# A nanobody against a DUF317 domain

The target is a DUF317 domain-containing protein from Thermomonosporaceae, possibly represented here by a single domain.

Target sequence: MSLRDVGWSQQHPTKTLTDPDDGPIEVDVEMVPLIEAVWAAGHTTIMSCQDIGESILTGGTVIPEHLWERNGAYYLGMAWLKVPADQGPRLMTTWEPLARQRRGEWLAQVPIQGGRLCGYASIHLPREQITQATDLLT

Starting nanobody: QVQLVESGGGLVQPRGSLRLSCAASGFTLGNYYMSWYRQAPGKEREMVSTIRKGSGNTNYSDSVKGRFTISRDNAKNTVYLHMNSLKPEDTAVYYCNAIGKFYDPWGQGTQVTVSS

The site includes an acidic stretch at target Asp19, Asp21 and Asp22, a strand surface bearing Ile46, Lys82 and Tyr120, and a largely nonpolar patch around Val62 and Ile63. Both chains are numbered sequentially, without an antibody numbering scheme.

All structures and binding effects here are computed, so treat them as informed guesses rather than measurements. Each mutant is compared with the template, the best design so far. Substitutions are always in the binder.

## 1. F27L/Y32G/F102W/Y103H

In CDR1, Phe27 grazes target Asp5 and Tyr32 rests on target Met47. In CDR3, Phe102 nestles among target Ile56, Thr61, Ile63 and Tyr75, while Tyr103 covers target Val62 and Ile63.

Probably, these substitutions leave the binder holding the target less tightly. No reliable pose emerges, and we cannot assign blame among four changes.

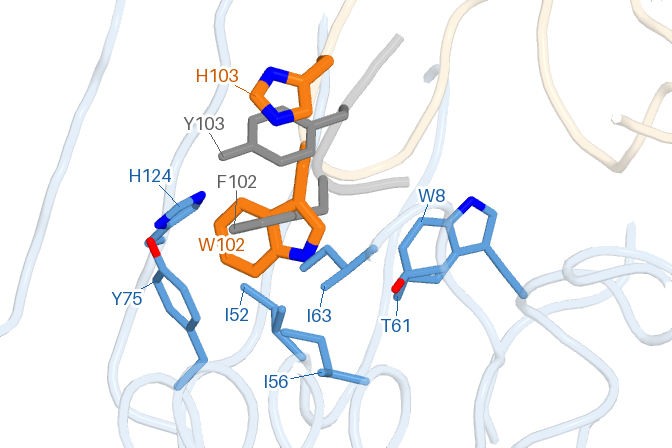
F102W and Y103H near target Ile56, Ile63 and Tyr75, with old side chains gray, new ones orange and target residues blue. In every panel, a dashed line is a polar contact in that particular model; the text goes by what most predictions agree on, which may be fewer bonds.

## 2. Y33R

Tyr33, in CDR1, hydrogen-bonds to target Asp22 and leans on target Ile46.

The predicted bottom line on Y33R is poorer binding. The model cannot place this mutant confidently. Arginine looks like a natural partner for Asp22, but may crowd the binder's positive Arg52 and Lys53.

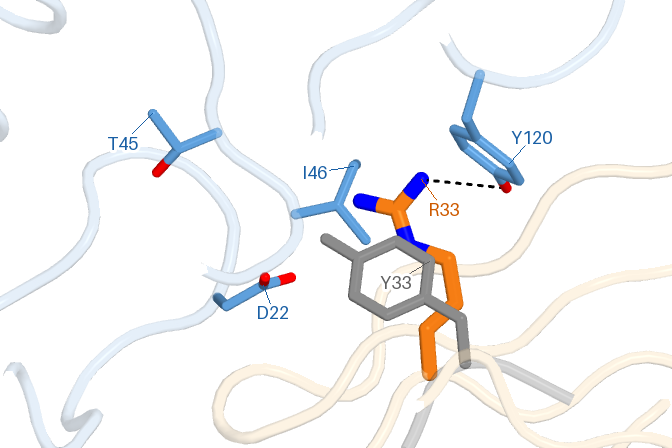
Y33R near target Asp22 and Ile46.

## 3. D104I

Asp104, in CDR3, forms a salt bridge with target Lys82.

In the D104I mutant, the binder's modelled hold is weaker. There is no dependable pose, plausibly because isoleucine cannot balance the lysine's charge.

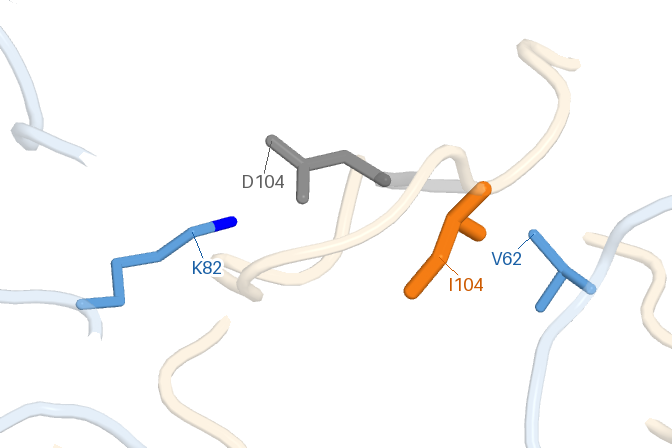
D104I near target Val62 and Lys82, with the mutant laid onto the template's pose.

## 4. D104S

Serine now replaces the same aspartate, the partner of target Lys82.

When D104S is introduced, the predicted complex is weaker, again without a convincing pose. Serine is polar but neutral, so the two results suggest that the charge itself matters.

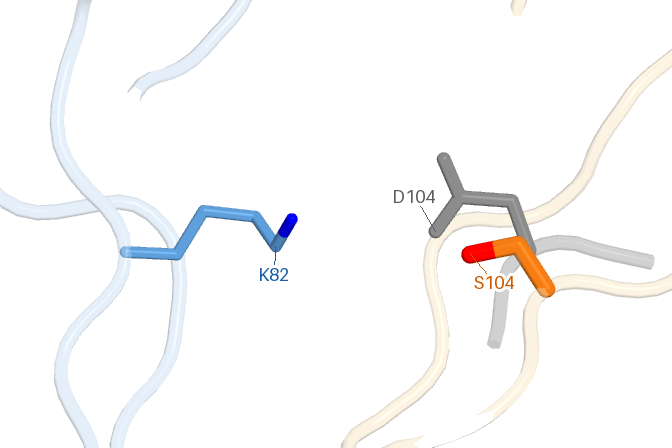
D104S beside target Lys82.

## 5. Y103S

The ring of Tyr103 lies across target Val62 and Ile63.

Per the model, Y103S probably leaves recognition intact. Serine only brushes those residues, so the ring seems dispensable. The template stays unchanged.

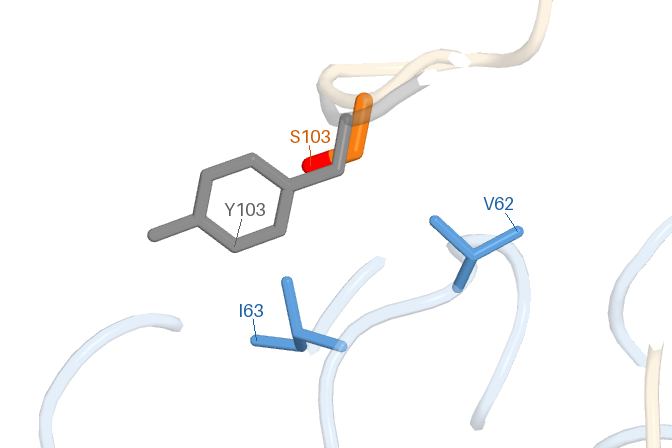
Y103S beside target Val62 and Ile63.

## 6. K53R

Lys53, in CDR2, lies against target Asp22 and hydrogen-bonds to the backbone of target Ile46.

K53R probably makes the binder grip more tightly, and it enters the template. Arginine forms salt bridges with target Asp19 and Asp22, keeps the Ile46 bond, adds bonds to Thr45 and touches Ile25. Its guanidinium can serve several acceptors at once, which likely outweighs contacts lost elsewhere with target Gln113 and Ile56.

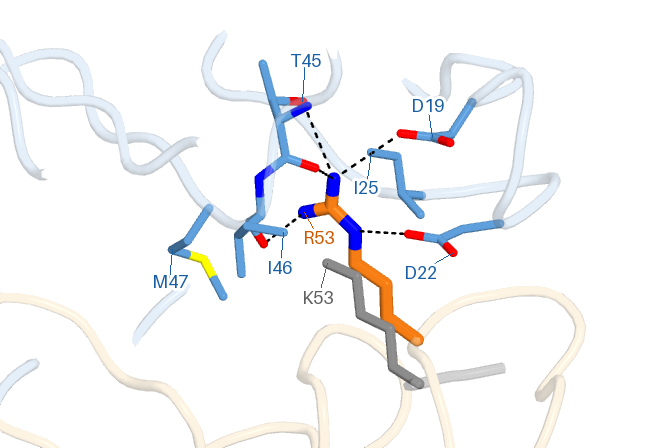
K53R among target Asp19, Asp22, Thr45 and Ile46.

## 7. Y33D

Tyr33 still hydrogen-bonds to target Asp22 and touches both it and Ile46.

The computed verdict on Y33D is greatly improved binding, and we carry it forward. Asp33 sits near the like-charged target Asp22, so its own contacts do not explain the gain.

The pose shifts, however. Binder Gly54 and Ser55 gain hydrogen bonds to target Asp22 and Asp21, respectively, and binder Arg53 reaches target Met47 while releasing Asp19. Perhaps a short acid, unlike tyrosine or arginine, lets the positively charged CDR2 settle closer.

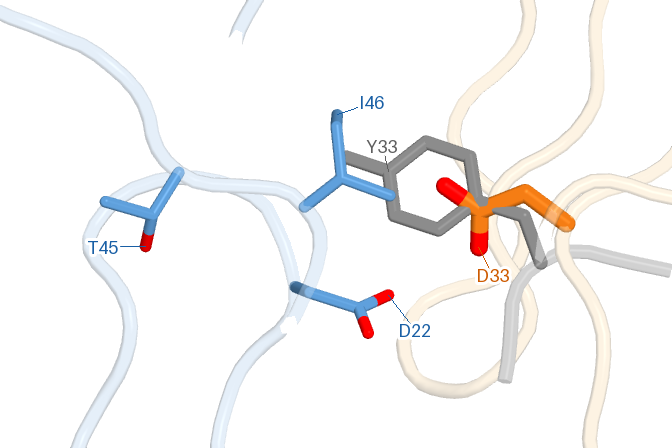
Y33D near target Asp22, Thr45 and Ile46.

## 8. R53W

Arg53 now pairs with target Asp22, bonds to the Ile46 backbone and rests on Met47.

With R53W, the binder's predicted hold is far weaker. Tryptophan meets target Trp8 instead, and binder Arg52 loses its salt bridge to target Asp21. A neutral ring apparently cannot replace arginine's polar network.

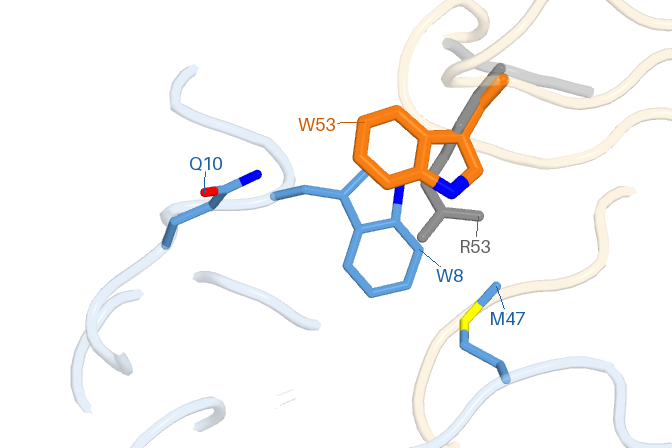
R53W near target Trp8, Gln10 and Met47, with the template laid onto the mutant's pose.

## 9. R53Y/G54R/I99E/K101F

In CDR2, Arg53 and the Gly54 backbone both engage target Asp22. In CDR3, Ile99 contacts target Lys82 and Tyr120, and Lys101 runs along target Ile52, Thr61 and Trp80.

Together, these substitutions give a much weaker modelled complex. The pose moves, Tyr53 scarcely reaches the target, and Phe101 leaves the lysine's site for target Val62. Arg54 gains target Pro24 and Glu99 pairs with target Lys82, yet the mutant suffers overall. Losing Arg53 is a plausible cause, though not isolated here.

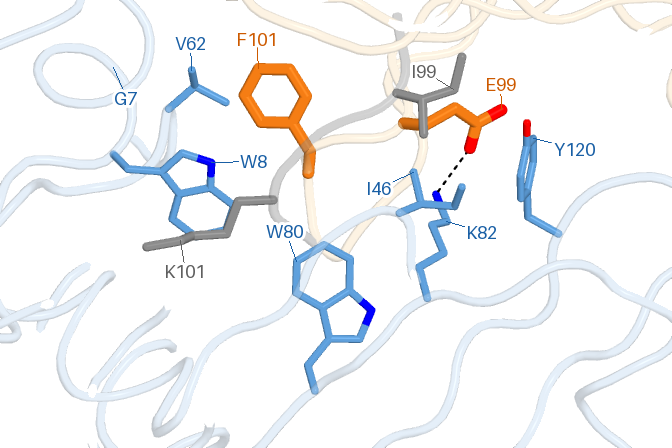
K101F and I99E near target Val62, Trp80, Lys82 and Tyr120.

## 10. Y32F/S35V/G54T/N57R

In CDR1, Tyr32 and Ser35 only skim target Val62 and Tyr120, respectively. In CDR2, the Gly54 backbone bonds to target Asp22, and Asn57 to target Asp21.

The model suggests that this set enhances recognition, and all four join the template. Phe32 settles against target Val62, and Val35 against Tyr120. Thr54 adds a hydrogen bond to target Asp22 and touches Pro24, while Arg57 forms a salt bridge with target Asp21. Each suits its surroundings chemically, but none can be credited alone.

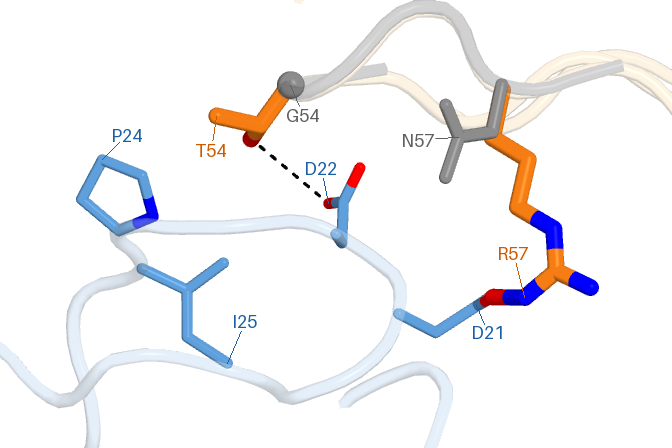
G54T and N57R near target Asp21, Asp22 and Pro24.

## 11. T54S

Thr54 bonds to target Asp22 through backbone and side chain, and touches Pro24.

T54S probably leaves binding about as tight. Serine hydrogen-bonds to the backbones of target Asp22 and Pro24, suggesting that threonine's methyl group is optional. The template keeps threonine.

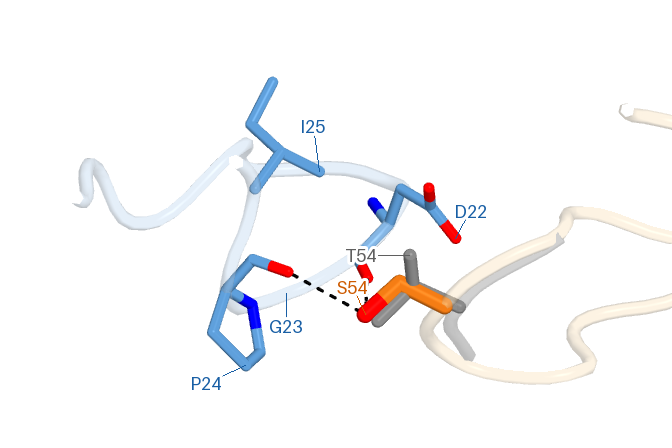
T54S beside target Asp22 and Pro24.

## 12. I99W/K101Y/D104E/P105I

Within CDR3, Ile99 meets target Lys82 and Tyr120, and Lys101 meets target Ile52, Thr61 and Trp80. Asp104 pairs with target Lys82, and Pro105 touches target Val62.

The predicted result is far poorer binding, with no trustworthy pose. All four side chains grow, which may overfill the interface, but their effects cannot be separated.

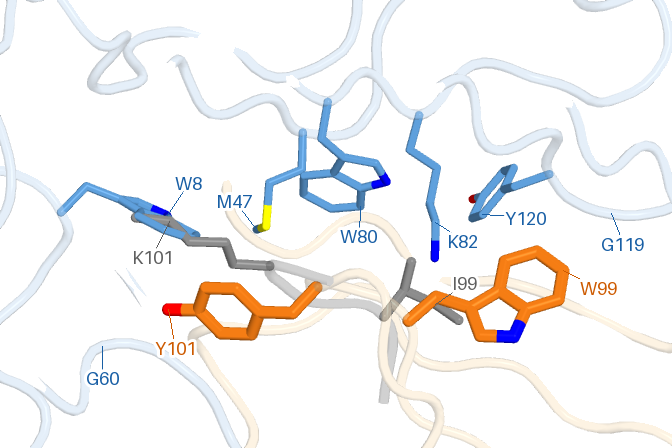
K101Y and I99W near target Trp80, Lys82 and Tyr120.

## 13. R53M

We return to Arg53, which links target Asp22, Ile46 and Met47.

In the R53M mutant, the computed hold is much weaker, and no pose is well defined. Methionine is long and flexible but uncharged, so reach alone seems insufficient.

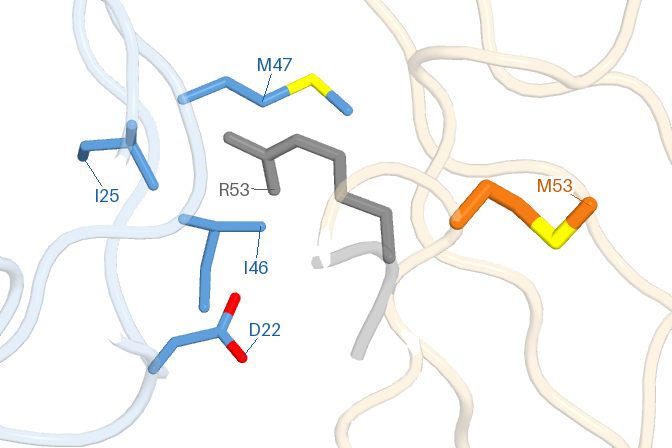
R53M near target Asp22, Ile46 and Met47.

## 14. R53S

Here a small hydroxyl replaces the arginine that bridges target Asp22 and the Ile46 backbone.

When R53S is introduced, the predicted complex is far weaker. Serine makes no lasting contact. Binder Arg52 picks up the Ile46 bond, apparently without compensating. Position 53 seems to need both length and positive charge.

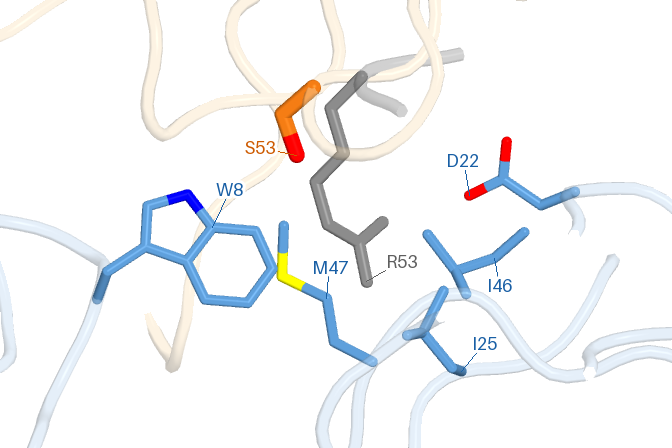
R53S near target Asp22, Ile25 and Ile46.

## 15. F27L

Phe27 now rests against target Val62.

Per the model, F27L probably preserves recognition, and the template stays as it is. Leucine only grazes Val62, so this contact appears minor. This hints that F27L was not the problem in mutant 1, although the template has since changed.

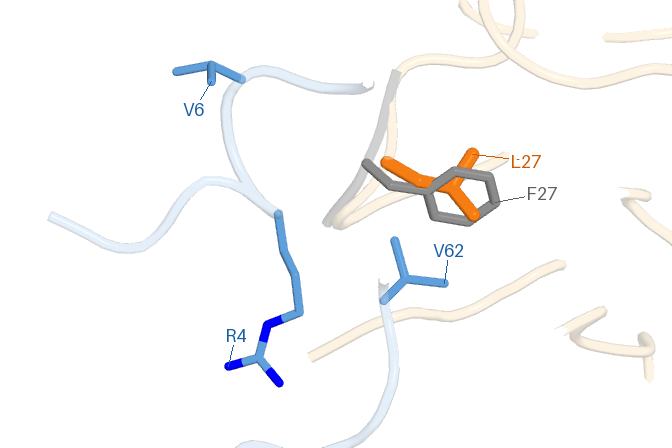
F27L near target Arg4, Val6 and Val62.

## What this target wants

The best design is mutant 10, which carries Y32F/Y33D/S35V/K53R/G54T/N57R. It is predicted to bind far better than the starting nanobody, with a confidently modelled interface.

Final nanobody: QVQLVESGGGLVQPRGSLRLSCAASGFTLGNFDMVWYRQAPGKEREMVSTIRRTSGRTNYSDSVKGRFTISRDNAKNTVYLHMNSLKPEDTAVYYCNAIGKFYDPWGQGTQVTVSS

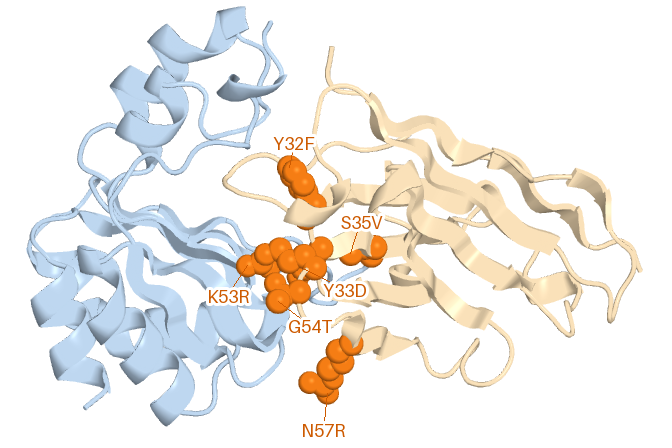
The final complex, with the target pale blue, the binder pale orange and side chains that differ from the start as orange spheres.

The predictions favor a positively charged CDR2 facing target Asp21 and Asp22. Binder Arg53 has the clearest support, flanked by Arg52 and Arg57, with small hydroxyl residues at 54 and 55. At binder position 33 they favor aspartate over tyrosine and disfavor arginine, despite the nearby target acid.

In CDR3, they favor keeping Asp104 against target Lys82. Binder Ile99, Lys101 and Phe102 fill the neighboring surfaces, though they were changed only in groups. Nonpolar Phe32 and Val35 suit target Val62 and Tyr120, while binder positions 27 and 103 tolerate smaller side chains.

The changes to avoid, according to the model, are neutral residues at 53 or 104 and enlarging several CDR3 side chains at once.